Researcher: The target is a bacterial plasmid stabilization system protein.

Target sequence: MYRVVIQPTAFKLLKEISDRRILKKISDRIDKLKESPEIQGKPLLGELDGYYSVRAVGQRYRIIYAIEQAQVTVMIVALGIRKDGSKQDVYALAKKLLRLGLLDESEEDQDDD

Starting nanobody sequence: EVQLLESGGGLVQPGGSLRLSCAASGFTVSSYFMSWVRQAPGKGPEWVSAIGSLSKETDYADSVKGRFTISRDNSKNTLYLQMNSLRAEDTAVYYCAKYVYSGGDFDEYRGQGTLVTVSS

Co-folded model of the target and the binder:
Amino acid sequence: MYRVVIQPTAFKLLKEISDRRILKKISDRIDKLKESPEIQGKPLLGELDGYYSVRAVGQRYRIIYAIEQAQVTVMIVALGIRKDGSKQDVYALAKKLLRLGLLDESEEDQDDD
Amino acid sequence: EVQLLESGGGLVQPGGSLRLSCAASGFTVSSYFMSWVRQAPGKGPEWVSAIGSLSKETDYADSVKGRFTISRDNSKNTLYLQMNSLRAEDTAVYYCAKYVYSGGDFDEYRGQGTLVTVSS
């Protein structure tokens, strides 16, 4: 069973949801990721290769996550509404965090390893 | 079992700097969403900064952005808050906090705190 961690951006977005019914549906969907998260979500391609998305609250929300198998952990990196062309779109937000180097702590770009 | 020990507080003049430390035991700091929270005398808790689990993602309250820097040293299992350009309104007890997501909510675990006093 995987442990779930919520990243700062996803935490902020989750706290902005004032409707308790929507919040519960999102949290229930997140909790399902504790078991076999690799077969639940759509693997993302291109810039977000290595990340997954699942739908929540019908098709209104997307949850973007990564699986850190060594730590047996699901990392919730972004959540929000799918809104093509918007800077507030959940996929655009995840791409921004990735471009800023904020979504992993890997030292792969340290040459003296 | 789980322990968080804050240190590095003290008396400092406005414009000065301090580095706070939070030594953790009983868990791995990098595996959790961690934050700094402060509480000024007679006020409620105020979130200051956070750092993500297994990531470099950080976030800051607007009141400290550009002056404070959160970081961690995984080899020492320690969280830090570098505080620069300190102001009187930064006077507070500073706590480090571990957050555990549980069923749509977050359980918060805090240390004892360390007092920062900014006064001339």

Modeller: All structures and binding outcomes here are computed predictions, not measurements.

Researcher: What does I51L+L54Q do to the nanobody?

Modeller: Computed binding goes down sharply. Originally, I51 grazes target P8, while L54 rests against target E68, Q71 and M75. The variant cannot be placed reliably, so its contacts are unknown. Polar glutamine may suit the methionine less than leucine does, but either replacement could be responsible.

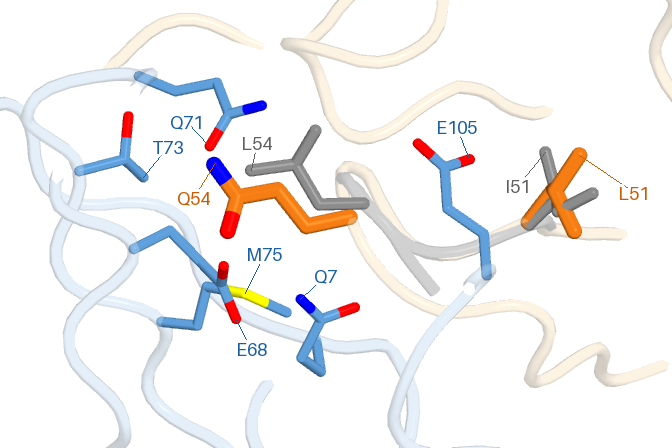
I51L+L54Q is overlaid on the starting pose, with old side chains gray, new ones orange and target residues, including E68, Q71 and M75, blue. Each close-up shows one of several predicted models, with close polar atoms joined by dashes; some don't hold up in repeat predictions, and the text doesn't count them.

Researcher: How does S30R+S53A fare?

Modeller: It is a better predicted binder and becomes the reference, the design that subsequent replacements build on and are compared with. In CDR1, S30 hardly reaches target E105, whereas the longer, positive arginine forms a salt bridge. A53 keeps serine's contact with target V5 and backbone hydrogen bond to Q7. The salt bridge plausibly helps, though neither replacement is isolated.

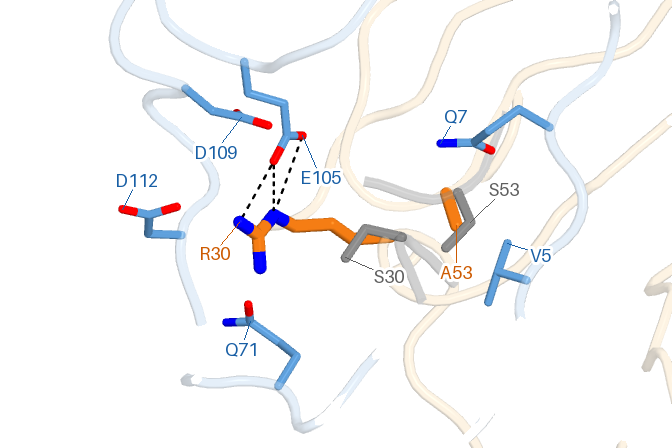
S30R+S53A is shown with target V5, Q7 and E105.

Researcher: What about E57Y in CDR2?

Modeller: It is predicted to be deleterious. Glutamate hydrogen-bonds to target T9 and pairs backbones with L102. Tyrosine lies against target P8, T9 and L102 without those bonds, and new contacts elsewhere apparently fail to compensate.

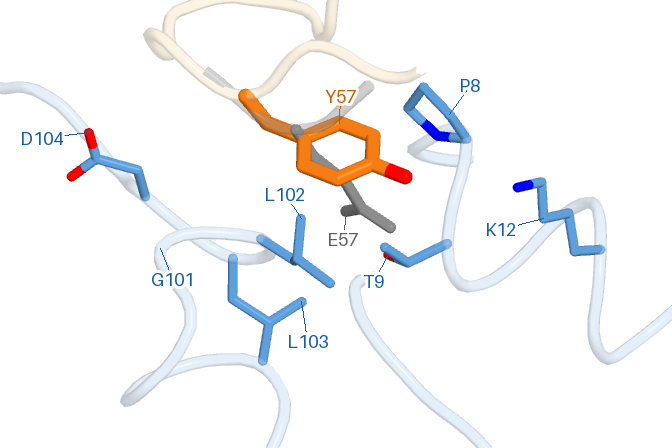
E57Y appears beside target P8, T9 and L102.

Researcher: And F33R in CDR1?

Modeller: That design is a far poorer predicted binder. Phenylalanine sits against target P8 and F11. The arginine variant has no dependable pose, but a charge probably suits this nonpolar patch badly.

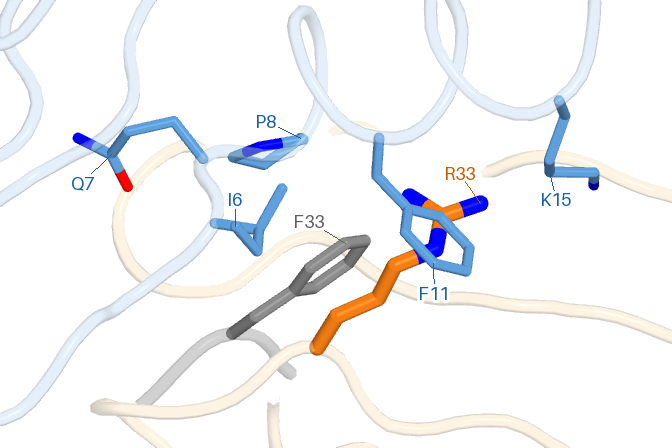
F33R is drawn with target I6, P8 and F11.

Researcher: What happens with S55T in CDR2?

Modeller: Computed binding goes up, and this becomes the reference. Serine touches target L103; threonine also reaches M75 and hydrogen-bonds to Q7. Its extra methyl group may fill the space better, even though binder R72 loses its salt bridge to target E105.

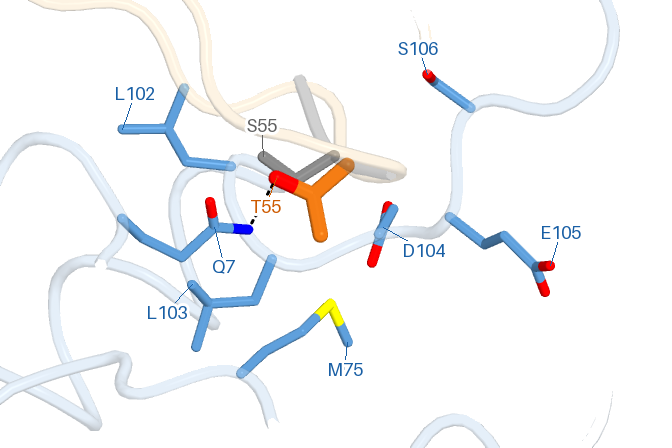
S55T sits among target Q7, M75 and L103.

Researcher: How about F106I in CDR3?

Modeller: It is predicted to be beneficial and is carried forward. Isoleucine keeps phenylalanine's hydrophobic contacts with target I6 and F11 but drops L14, while binder Y101 gains contact with target D31. These changes don't clearly explain the gain.

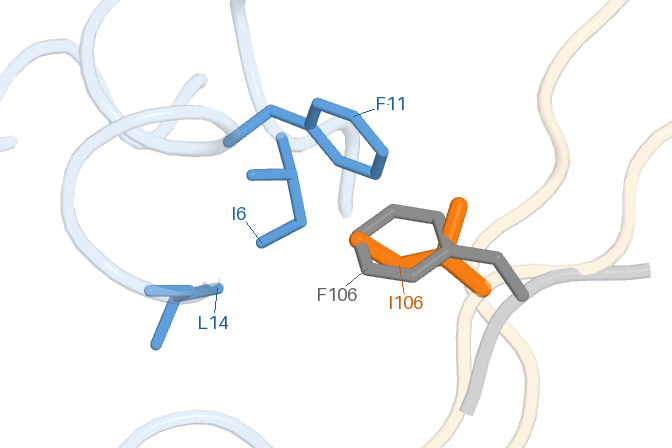
F106I is shown near target I6, F11 and L14.

Researcher: What does S31P+T58V do?

Modeller: Computed binding falls steeply. In CDR1, S31's backbone hydrogen bond to target R3 disappears with proline. In CDR2, T58 only brushes target L102, and valine makes no lasting contact. Binder R30 and L54 also lose hydrogen bonds to target S106. Proline's constrained backbone may distort CDR1, although T58V could contribute.

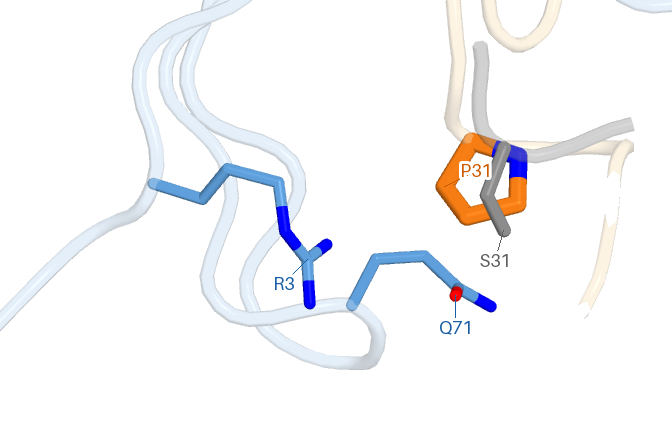
S31P appears with target R3 and Q71.

Researcher: And A50I+Y99V?

Modeller: It is a much poorer predicted binder. CDR2 position 50 touches target P8 either way, but in CDR3 the shorter valine loses tyrosine's contact with target F11. Binder T55 also loses its hydrogen bond to target Q7. Lost aromatic packing and crowding by isoleucine are both possible causes.

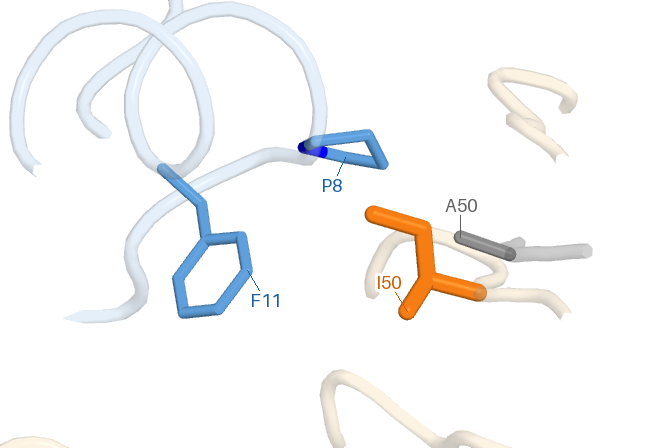
A50I is drawn beside target P8 and F11.

Researcher: How does F33T+T55E compare?

Modeller: The pair is predicted to be deleterious. T33 retains target P8 and adds hydrogen bonds to I6 and Q7, but gives up F11. E55 loses threonine's contacts with target Q7, M75 and L103, and binder R30 loses its bonds to target E105 and S106. The new polar contacts seem insufficient to repay those losses.

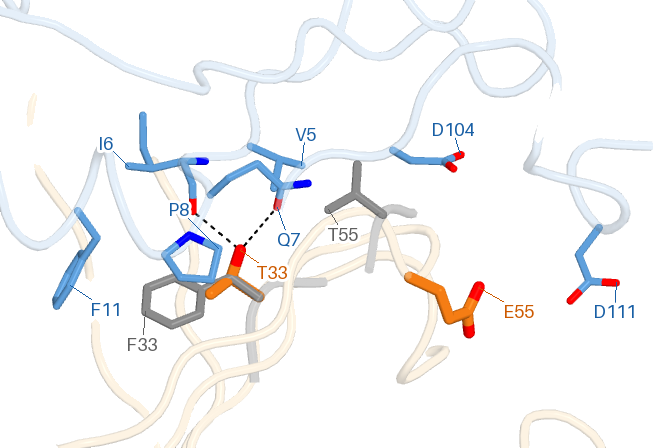
F33T+T55E is shown with target I6, Q7, P8 and F11.

Researcher: What about F33L+T55V?

Modeller: Computed binding rises, making this the reference. Leucine covers target P8 and F11 as phenylalanine does. Valine gives up threonine's hydrogen bond to target Q7, keeps M75 and L103, and adds D104. That bond therefore looks dispensable, and nonpolar packing may matter more, but the credit belongs to the pair.

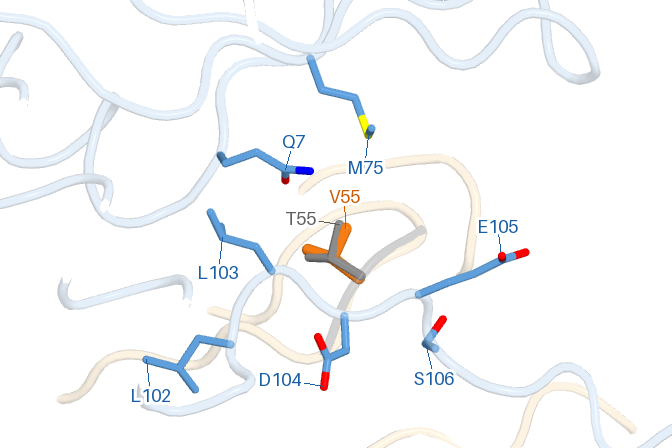
T55V sits near target Q7, M75, L103 and D104.

Researcher: What comes of L33I+A53Q?

Modeller: It is predicted to be strongly deleterious. Isoleucine keeps target F11 but trades P8 for I6. Glutamine retains alanine's contacts with target V5 and Q7, while binder R30 loses its bonds to target E105 and S106. Different branching at 33 or added bulk at 53 may shift the loops.

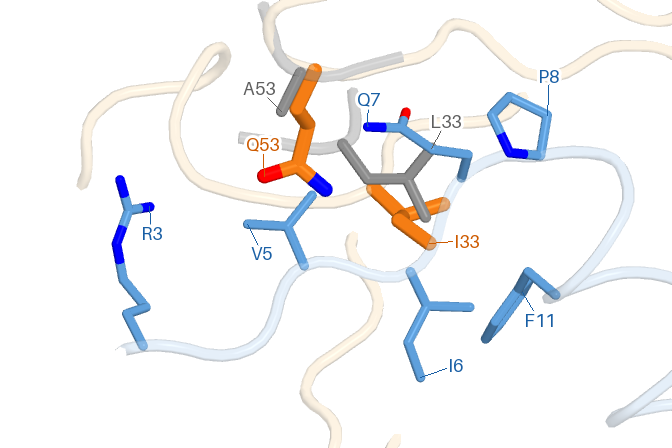
L33I+A53Q appears with target V5, I6, P8 and F11.

Researcher: And K56S+E57S in CDR2?

Modeller: Computed binding drops sharply. In the reference, K56 pairs backbones with target L102 and D104, while E57 bonds to target T9 and L102. The serines make only glancing contacts. Serine can form the same backbone bonds in principle, so the longer side chains probably help hold this segment in place.

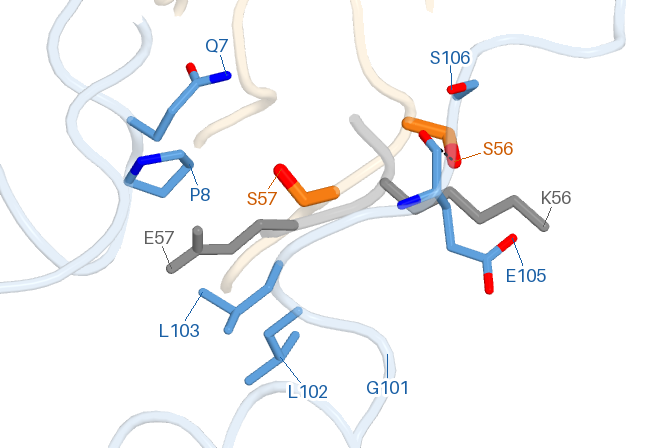
K56S+E57S is drawn with target P8, L102 and L103.

Researcher: What does E57S do alone?

Modeller: It too is a far poorer predicted binder. Serine keeps contact with target P8 and the backbone bond to L102, but loses the hydrogen bonds to T9. Binder K56 also loses its bond to target L102. Together with E57Y, this suggests that glutamate's reach and hydrogen-bond-accepting carboxylate both matter.

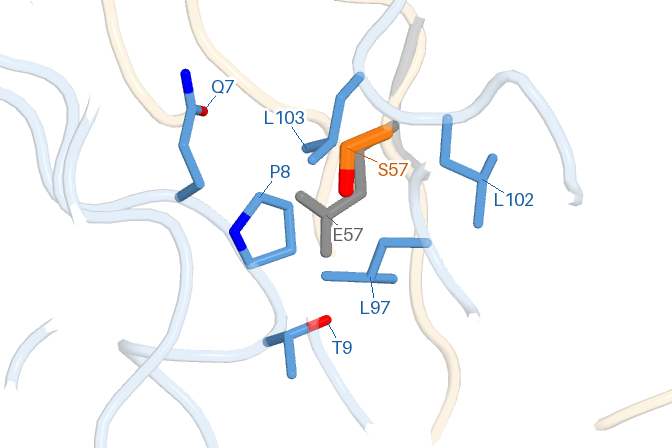
E57S is shown beside target P8, T9 and L102.

Researcher: How does L54Y fare in the same loop?

Modeller: It is predicted to be roughly neutral, so the reference keeps leucine. Tyrosine preserves contacts with target Q71, M75 and S106, exchanging packing against E68 for a hydrogen bond to R3. Binder R30 loses a salt bridge to target E108, so gains and losses may cancel.

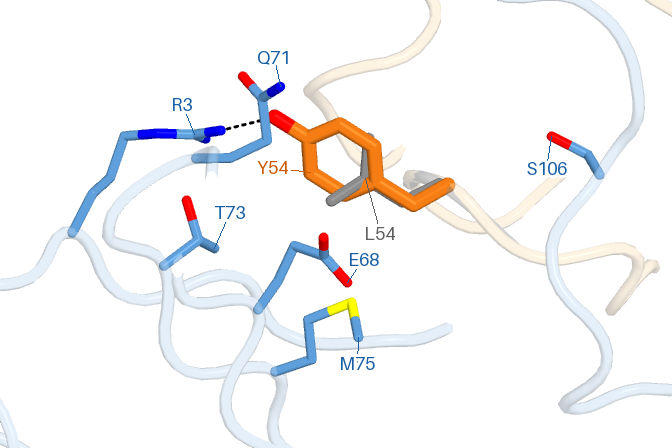
L54Y appears among target R3, E68, Q71 and M75.

Researcher: What about R30S+K56S?

Modeller: Computed binding goes down. S30 loses arginine's salt bridges to target E105 and E108 and its hydrogen bonds to S106. S56 keeps lysine's backbone pairing with target D104, but not with L102. Long, positive side chains seem to suit this acidic stretch, though their separate contributions are unresolved.

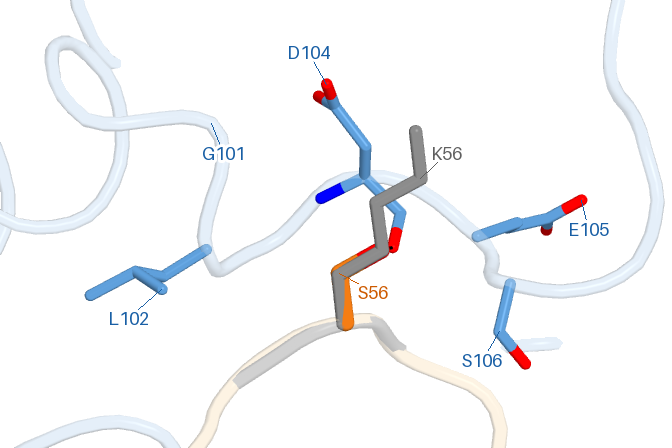
K56S is drawn near target L102, D104 and E105.

Researcher: And L33W+L54H?

Modeller: That design is a much poorer predicted binder. Tryptophan still touches target P8 and F11, while histidine keeps Q71 and M75 but loses E68. Binder Y99 loses target F11, and binder K56 its bond to target L102. The bulky tryptophan may displace its neighbours, though histidine could share the blame.

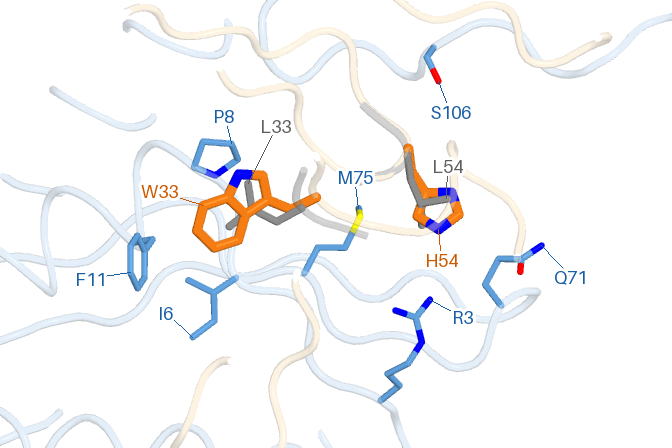
L33W+L54H is shown with target P8, F11, Q71 and M75.

Researcher: What does R30S+L54G do?

Modeller: It is predicted to be deleterious. Serine again loses arginine's bonds to target E105, S106 and E108. Glycine preserves backbone pairing with target S106 but has no side chain to replace leucine against E68, Q71 and M75. Either loss could account for the decline.

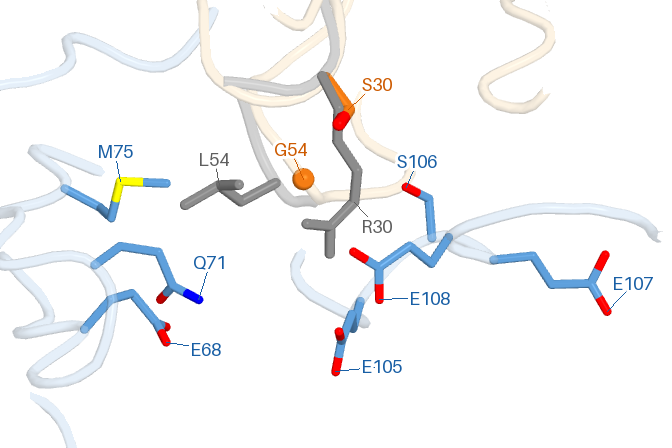
R30S+L54G appears with target E68, M75, E105 and E108.

Researcher: Which design ranks highest overall?

Modeller: The one carrying S30R+F33L+S53A+S55V+F106I, a far better predicted binder than the start, with a confidently modelled interface.

Its sequence: EVQLLESGGGLVQPGGSLRLSCAASGFTVRSYLMSWVRQAPGKGPEWVSAIGALVKETDYADSVKGRFTISRDNSKNTLYLQMNSLRAEDTAVYYCAKYVYSGGDIDEYRGQGTLVTVSS

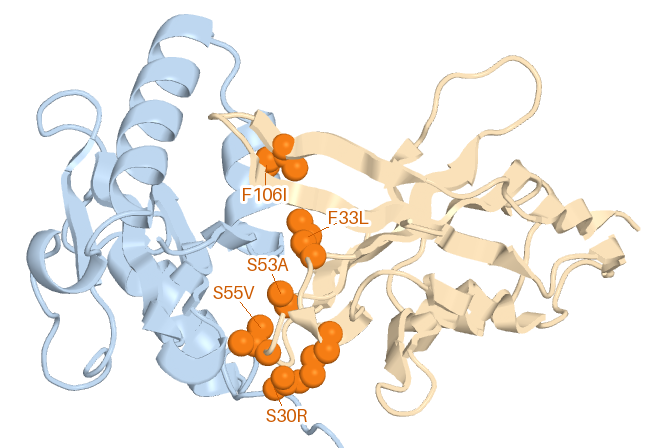
The whole final complex shows the target in pale blue and the binder in pale orange, with side chains that differ from the start as orange spheres.

Researcher: What does this target want from a binder?

Modeller: The predictions favor nonpolar packing beside a polar grip on the target's C-terminal loop. Binder L33, Y99 and I106 cover the patch formed by target I6, P8 and F11, while binder Y101 lies against target V4, I6 and I30. Leucine or tyrosine at binder position 54 and valine at 55 suit the surface around target M75.

For the polar grip, they favor binder E57 bonded to target T9, binder K56 paired with the backbone of target L102 and D104, and binder R30 facing target E105 and E108.

The clearest things to avoid in the binder are arginine at 33 and serine or tyrosine at 57. With less certainty, because the evidence comes from paired replacements, the predictions also favor keeping 50 and 53 small and avoiding proline at 31, tryptophan or beta-branched residues at 33, and glutamate at 55.